Scientist: The target is antibiotic biosynthesis monooxygenase from Actinomycetes: MSLVVVATMVPKPEFRDDVIATLEDVIARVHAEDAGCEVYSLNEGPDRLVMIEKWASPEDLQAHSTSPAFQALTAALEGKMAQDMDVQILQPHPAGTPGQGQV

The starting nanobody, numbered sequentially along its chain, is: QLQLQESGPGLVKPSETLSLTCTVSGGSIKVLYLFWGWIRQPPGKGLEWIGHIYYRGRTEYNPSLENRVTISVDTSKNQFSLKLSSVTAADTAVYYCARGIVLGPGVYIELVRGQGTLVTVSS

In silico complex, binder last:
């Protein structure tokens, strides 16, 4: 069962660029190494950063979430957030065309 | 390899509080995207989700139990716990701690389950 993740981060202003750079490094590693990763993308709002992800299975998401690289990311972000990360894990609901109606 | 181990009294008197601790070894309780849960199986019945907690403290409880349930986490000990107050014989069950994914209100997918511990409510 595929999963979609929406993770919202609100960095402290003085750490926004550092958080972006850290996320860029993690994205490269996730794309190269994490089995079952179908989408792993960073999106910017004026005061927040949003990761949108797609995983082929719950087991693949678990492996990603417990990996040493992802735990190192969690540690590197410590103290740099203005509020707790908001994480929503969702099931896909495809509709319309395959290219436009699903992540 | 991650291991989850339940501990606590196996016998609880009616009207008292059932208290269990889950000790997490072989991995950290501080994980993003995953939730720590309690589930139970009364004799001859199916599994019932009790509730879950995120390592930073956010909780969600089964509405049928929420008046009586508290789940807490102690990241310094790599543990999380269950308290169920005002127990009756209906609370006799095998209790399991778990790690899993939350898809929405009351929708918990366990991925790792502990060994389970029988708790009997009896005078």
């Amino acid at each position: 069962m595929s999963l979609v993740v929406v993770a919202t981060m609100v960095p402290k202003p003085e750490f926004r660029d550092d958080v972006i750079a850290t996320l860029e490094d993690v994205i490269a590693r996730v794309h190269a190494e994490d089995a079952g990763c179908e989408v792993y993308s960073l999106n910017e709002g004026p005061d927040r950063l949003v990761m949108i992800e797609k995983w082929a299975s719950p087991e693949d998401l678990q492996a990603h979430s417990t990996s040493p690289a992802f735990q190192a990311l969690t540690a590197a972000l410590e103290g740099k957030m203005a509020q707790d990360m908001d994480v929503q894990i969702l099931q896909p609901h495809p509709a319309g065309t395959p290219g436009q109606g699903q992540v | 390899q991650l291991q989850l181990q339940e501990s606590g009294p196996g016998l609880v008197k009616p009207s008292e509080t059932l208290s269990l601790t889950c000790t997490v070894s072989g991995g950290s309780i501080k994980v993003l995207y995953l939730f720590w849960g309690w589930i139970r199986q009364p004799p001859g019945k199916g599994l019932e989700w009790i509730g879950h907690i995120y390592y930073r403290g956010r909780t969600e409880y089964n509405p049928s139990l929420e008046n009586r349930v508290t789940i807490s986490v102690d990241t310094s000990k790599n543990q999380f716990s269950l308290k169920l107050s005002s127990v009756t014989a209906a609370d006799t069950a095998v209790y399991y701690c778990a790690r899993g994914i939350v898809l929405g209100p009351g929708v918990y997918i366990e991925l790792v389950r502990g060994q389970g511990t029988l708790v009997t409510v009896s005078s």

All structures and outcomes here come from computed models of the complex, not from measurements.

What happens with L103Y and I109F in the binder's CDR3?

Colleague: The candidate ranks worse than the starting design, which remains the baseline. L103 lies against the target's M1, I89 and Q91, and tyrosine trades I89 for L3. At binder position 109, phenylalanine moves from target M1 to P58. New contacts appear elsewhere, including a hydrogen bond from binder R58 to the backbone of target V87, but the aromatic pair seems to fit less well than the smaller aliphatic one.

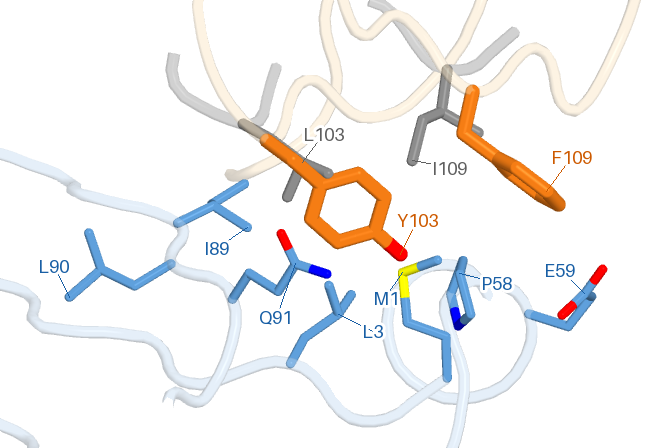
L103Y and I109F near target M1, L3, P58, I89 and Q91, with old side chains gray, new ones orange and target residues blue. Only one of the repeated predictions is pictured each time, with dashes for its possible hydrogen bonds; the description keeps to bonds found in a majority of the models.

Scientist: What about Y33S in CDR1 with R58I in CDR2?

Colleague: That ranks far lower, with no reliable placement on the target. Y33 nestles among target V5, L61, S65 and V87 and hydrogen-bonds to E53, whereas R58 has no steady contact in the baseline. Serine is probably too short to replace the ring, though the edits aren't separated.

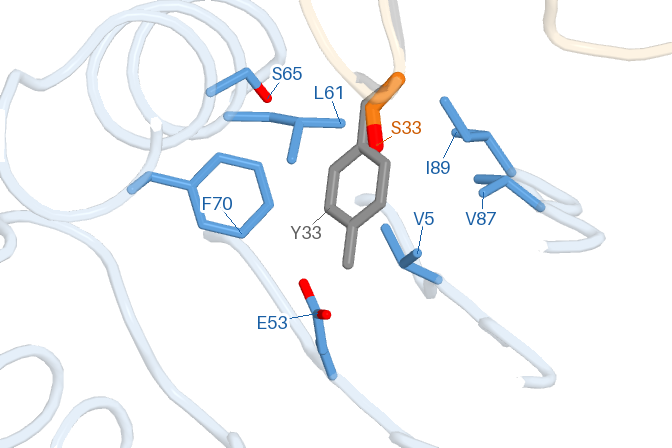
Y33S, laid onto the baseline's pose, near target V5, E53, L61 and V87.

Scientist: And L32Y in CDR1 with L111R in CDR3?

Colleague: They are predicted to destabilize the complex severely. L32 meets a largely nonpolar patch of target F70, T74 and M85, while L111 rests on target P58 and Q62. Extra bulk or charge may be unwelcome there, but the model is too uncertain to show new contacts.

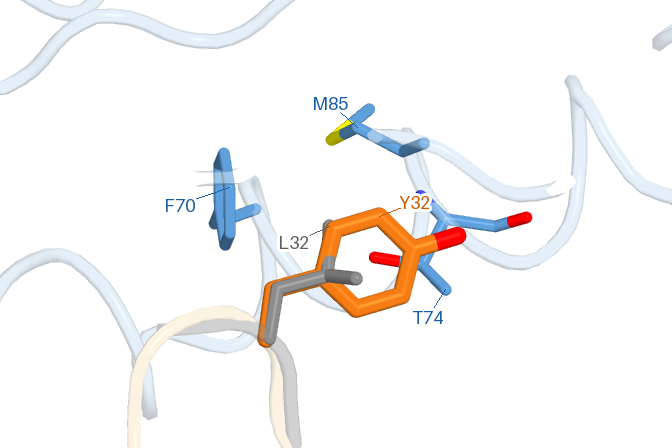
L32Y, laid onto the baseline's pose, beside target F70, T74 and M85.

Scientist: How do Y33W, I101E and L111F fare?

Colleague: The candidate ranks much worse and finds no dependable pose. I101 in CDR3 sits against target P58, L61 and I89, a hydrophobic surface where burying glutamate should be costly. The larger rings at binder positions 33 and 111 could also crowd the interface, so no single edit takes the blame.

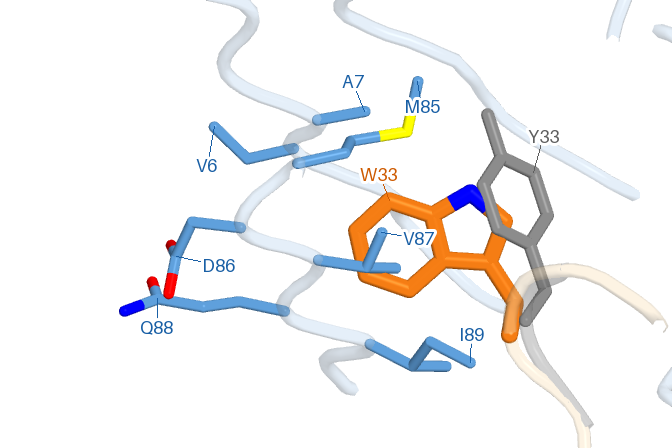
Y33W, laid onto the baseline's pose, near target A7, M85, V87 and I89.

Scientist: What do V31L, R99Y and L103F do?

Colleague: They rank far below the baseline, with the binding position unresolved. V31 only grazes target T66 and Q71, but R99 hydrogen-bonds to target Q62, and tyrosine may not reproduce that geometry. Phenylalanine also replaces the leucine beside target M1 and I89 with a rigid ring.

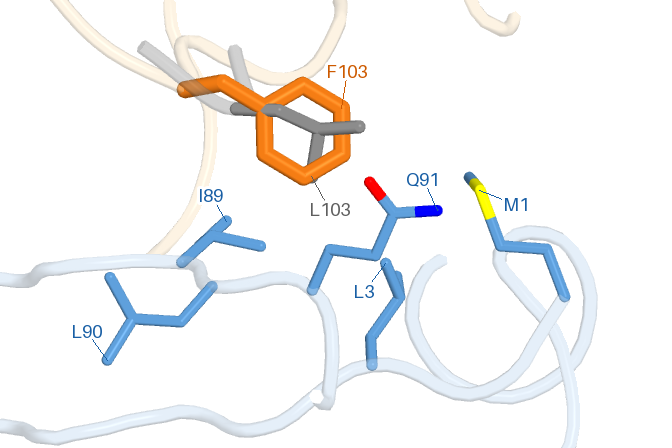
L103F beside target M1, L3, I89 and Q91.

Scientist: Take L34S in CDR1 and R56Y in CDR2.

Colleague: A large destabilization is predicted, and no trustworthy pose emerges. L34 leans on the target helix at Q62 and S65, and R56 forms a salt bridge with target D84. Serine offers less packing surface and tyrosine has no positive charge, so either loss could matter.

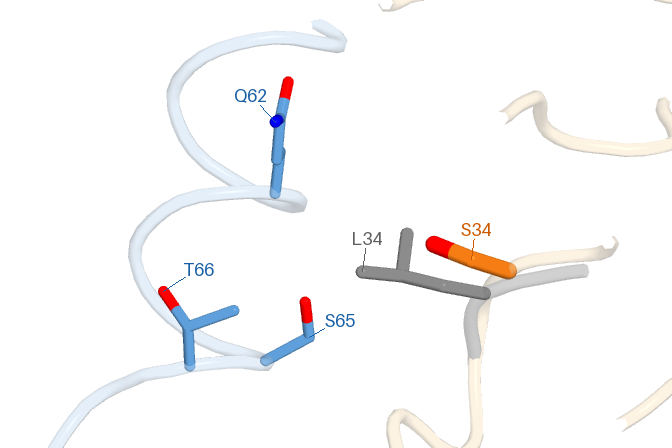
L34S near target Q62, S65 and T66.

Scientist: How about S28T and Y33I, both in CDR1?

Colleague: This candidate ranks lower. Binder position 28 just brushes target Q71 either way. I33 keeps target L61, S65 and V87 and adds F70 and I89, but loses V5 and the hydrogen bond to E53. That suggests hydrophobic packing alone doesn't replace tyrosine's reach and hydroxyl.

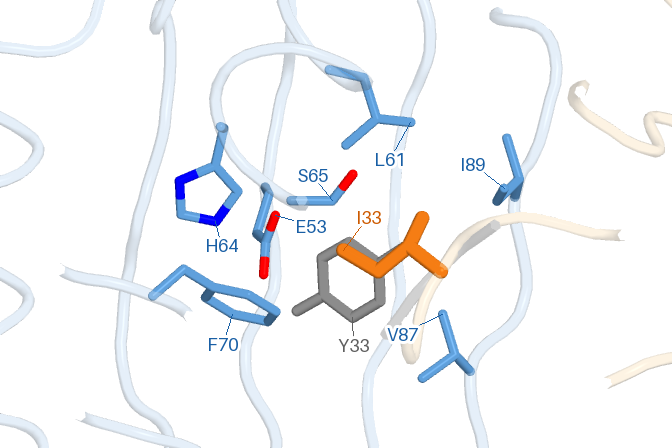
Y33I among target E53, L61, S65, F70, V87 and I89.

Scientist: What comes of Y55L, R99S and L111T?

Colleague: They rank worse, and the new contacts can't be read reliably. Y55 in CDR2 has no consistent target partner, but R99 and L111 both touch target Q62. Shortening them together plausibly leaves that part of the helix uncovered.

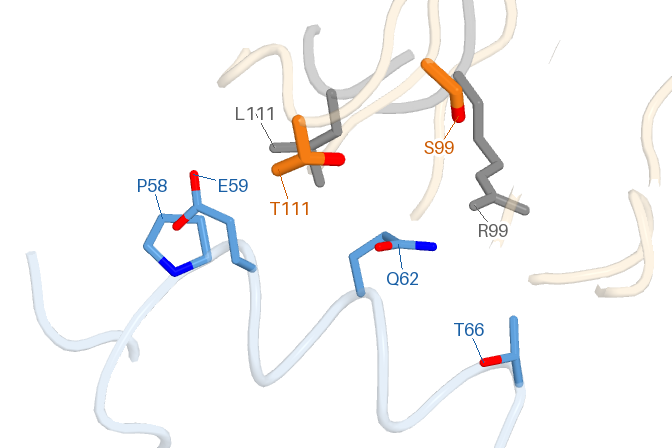
L111T and R99S near target P58, E59, Q62 and T66.

Scientist: How does Y33M in CDR1 fare with R56H in CDR2?

Colleague: The two are predicted to destabilize the complex. M33 touches only target F70 and V87, giving up tyrosine's packing against V5, L61 and S65 and its hydrogen bond to E53. H56 loses the salt bridge to target D84 and finds no regular partner, as might be expected of a shorter, mostly neutral side chain. Binder L103 gains target L90, but that apparently doesn't offset the losses.

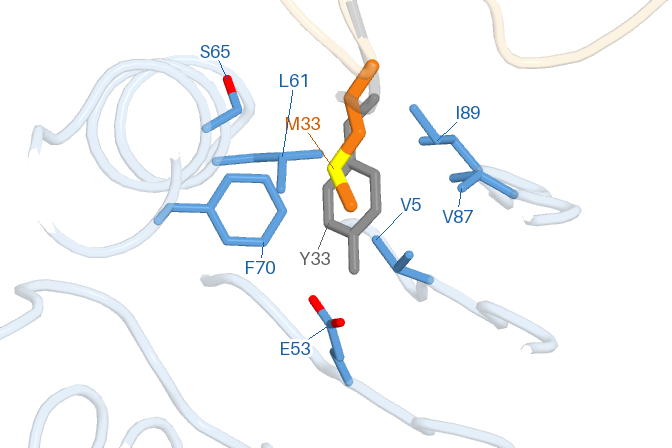
Y33M among target V5, E53, L61, S65, F70 and V87.

Scientist: And Y55F in CDR2 with V107N in CDR3?

Colleague: The pair ranks better, and both edits enter the baseline. Neither position holds a steady target contact before or after. Binder L111 gains packing against target E59, so the effect may be indirect, but the contacts don't really explain it.

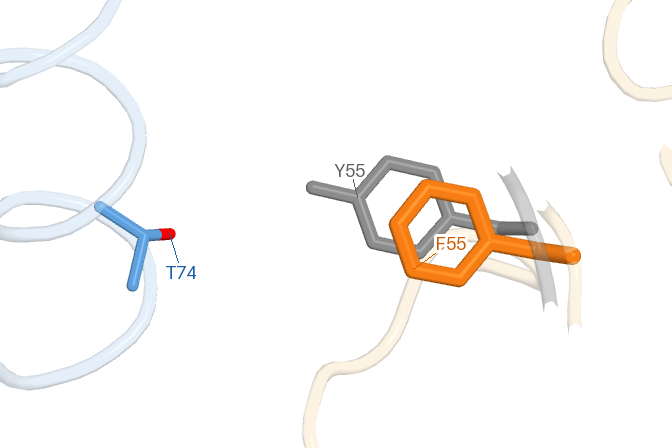
Y55F shown with target T74.

Scientist: What about V31L and L34I in CDR1?

Colleague: That candidate ranks far lower and has no convincing placement. In the baseline, V31 skims target S65, T66 and Q71, while L34 rests against target Q62. The edits look conservative, yet a longer side chain at 31 or branching nearer the backbone at 34 may disturb the fit along this helix.

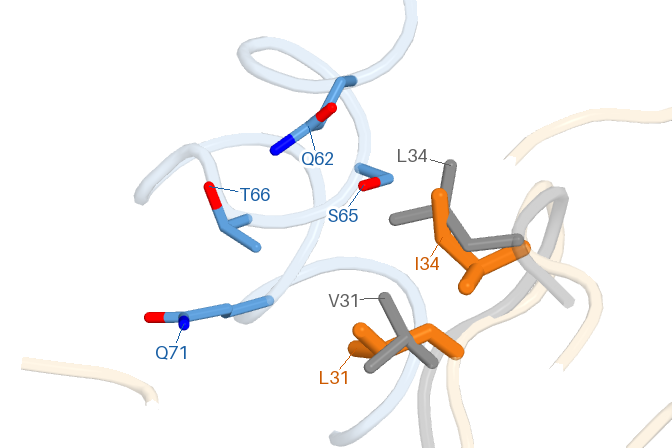
V31L and L34I beside target Q62, S65, T66 and Q71.

Scientist: What happens with K30R in CDR1, plus G104A and P105L in CDR3?

Colleague: They are predicted to stabilize the complex, and all are carried forward. Where G104 has no steady contact, A104 makes a backbone-to-backbone hydrogen bond with I89 in a target strand. Binder I109 also gains target P58. Position 30 still only grazes target Q71, and 105 has no regular partner. Replacing glycine and proline may reshape the loop to meet the strand, though no edit is isolated.

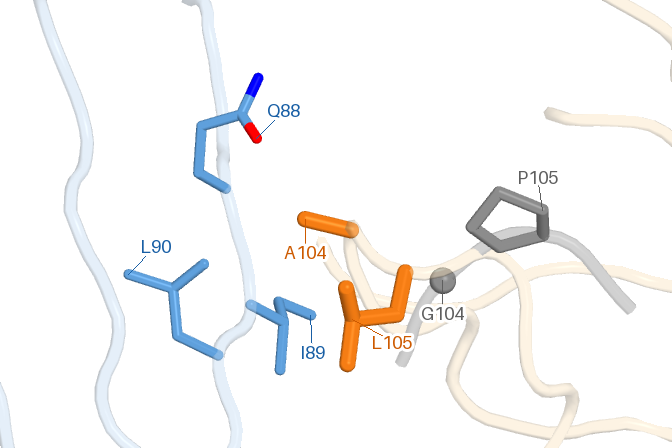
G104A and P105L alongside target Q88, I89 and L90.

Scientist: How do R30E, V31T and L111V compare?

Colleague: They rank much worse. Binder positions 30 and 31 lose their respective contacts with target Q71 and T66. The shorter V111 retains target E59 and Q62 but not P58, and binder Y33 loses its packing against target E53. Thinner contact across several sites probably adds up.

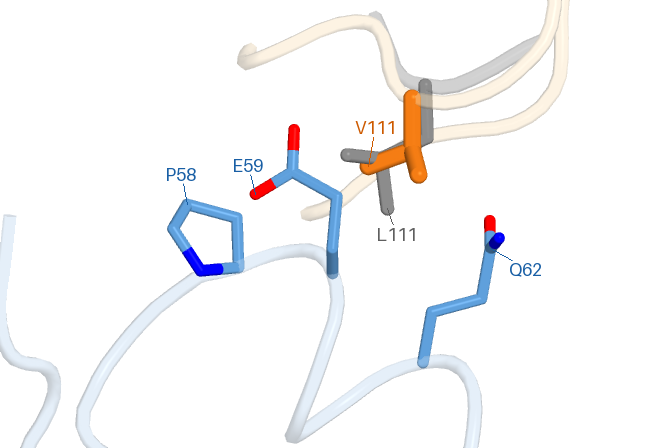
L111V beside target P58, E59 and Q62.

Scientist: And L32I, G100L and A104G?

Colleague: The ranking is essentially unchanged, so the baseline stays. I32 keeps target F70 and T74 but loses M85, G104 loses the backbone bond to target I89, and position 100 makes no steady contact either way. Other contacts come and go, with binder Y33 exchanging target S65 for A7, so gains may offset losses.

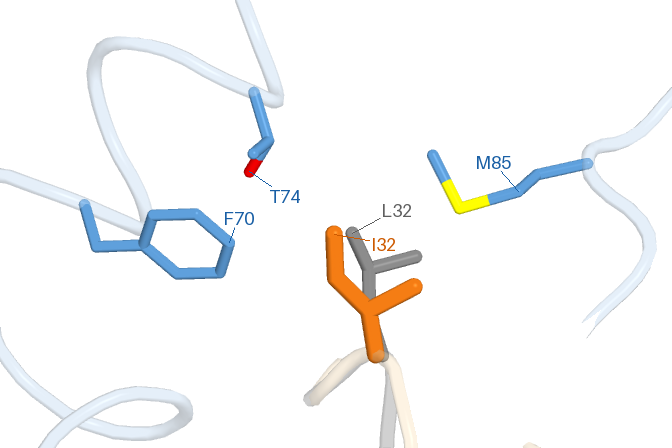
L32I near target F70, T74 and M85.

Scientist: What about Y33R, A104G and I109V?

Colleague: This set is predicted to destabilize the complex. R33 forms a salt bridge with target E53 and keeps F70 and V87, but gives up V5, L61 and S65. V109 loses target P58 and hardly reaches M1. Charge pairing apparently doesn't make up for the lost packing. G104 retains the bond to target I89 here, so that bond doesn't require alanine.

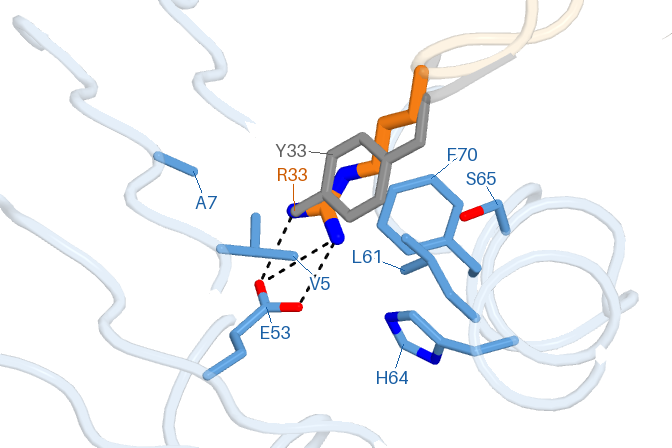
Y33R among target V5, E53, L61, S65 and F70.

Scientist: How do R99H, I101M and L103W in CDR3 fare?

Colleague: They rank far lower, without a reliable pose. In the baseline, R99 bonds to target Q62, I101 covers target L3, P58, L61 and I89, and L103 meets target M1 and I89. Histidine may fall short, while methionine and tryptophan may be the wrong shapes despite being hydrophobic.

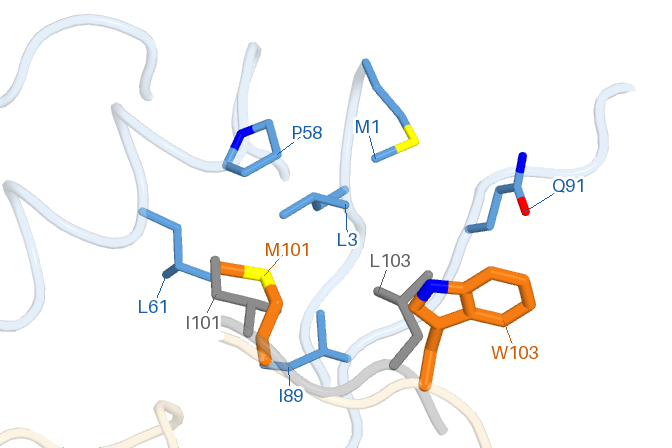
I101M and L103W near target M1, L3, P58, L61 and I89.

Scientist: What do L32F and L34Y do?

Colleague: The prediction is a strongly destabilized complex whose arrangement is uncertain. L32 fits against target F70, T74 and M85, and L34 against target Q62. Aromatic rings on both sides of binder Y33 may need more room than this surface allows.

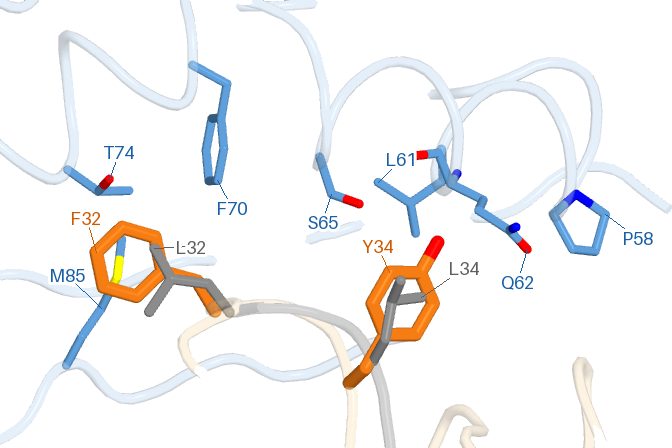
L32F and L34Y near target Q62, S65, F70, T74 and M85.

Scientist: And L32I and F35N in CDR1, with V102A in CDR3?

Colleague: The candidate ranks higher and becomes the baseline. I32 keeps target F70, T74 and M85, position 35 has no steady contact, and 102 still just brushes target I89. Binder Y33 gains target H64, hinting at a subtle repositioning, but the contacts don't reveal which edit helps.

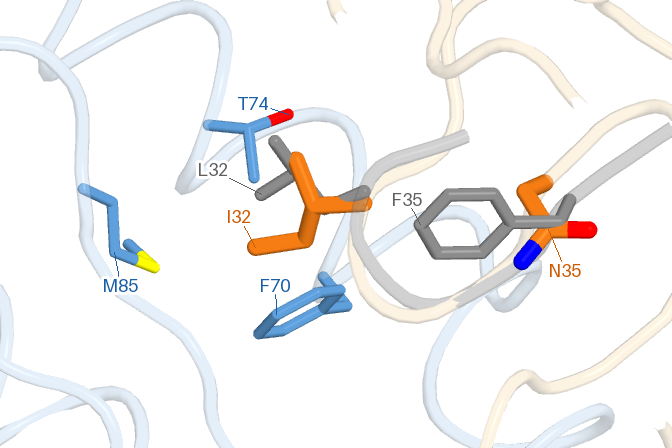
L32I and F35N with target F70, T74 and M85.

Scientist: Which design is best overall?

Colleague: That one, which ranks far above the start. It carries K30R, L32I, F35N, Y55F, V102A, G104A, P105L and V107N: QLQLQESGPGLVKPSETLSLTCTVSGGSIRVIYLNWGWIRQPPGKGLEWIGHIYFRGRTEYNPSLENRVTISVDTSKNQFSLKLSSVTAADTAVYYCARGIALALGNYIELVRGQGTLVTVSS

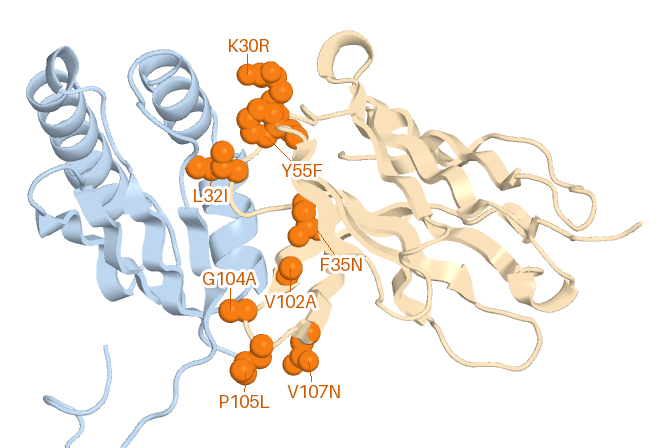
The final complex, with the target pale blue, the binder pale orange and side chains that differ from the start as orange spheres.

Scientist: So what does this target want from a binder?

Colleague: The predictions favor tyrosine at 33, packing among target V5, L61, F70 and V87 while hydrogen-bonding to E53. Beside it, they favor isoleucine or leucine at 32 and leucine at 34. In CDR3, aliphatic I101, L103, I109 and L111 cover the surface around target M1, P58 and I89, and the backbone at 104 pairs with target I89. Arginines supply polar links, R99 to target Q62 and R56 to an acidic target residue, D84 initially and E78 in the final model.

The predictions argue against enlarging the aliphatic contacts into aromatics, shortening or charging them, and replacing Y33 or those arginines, although these lessons come from combined edits. The favored designs preserve the chemistry of this core and vary the residues around it.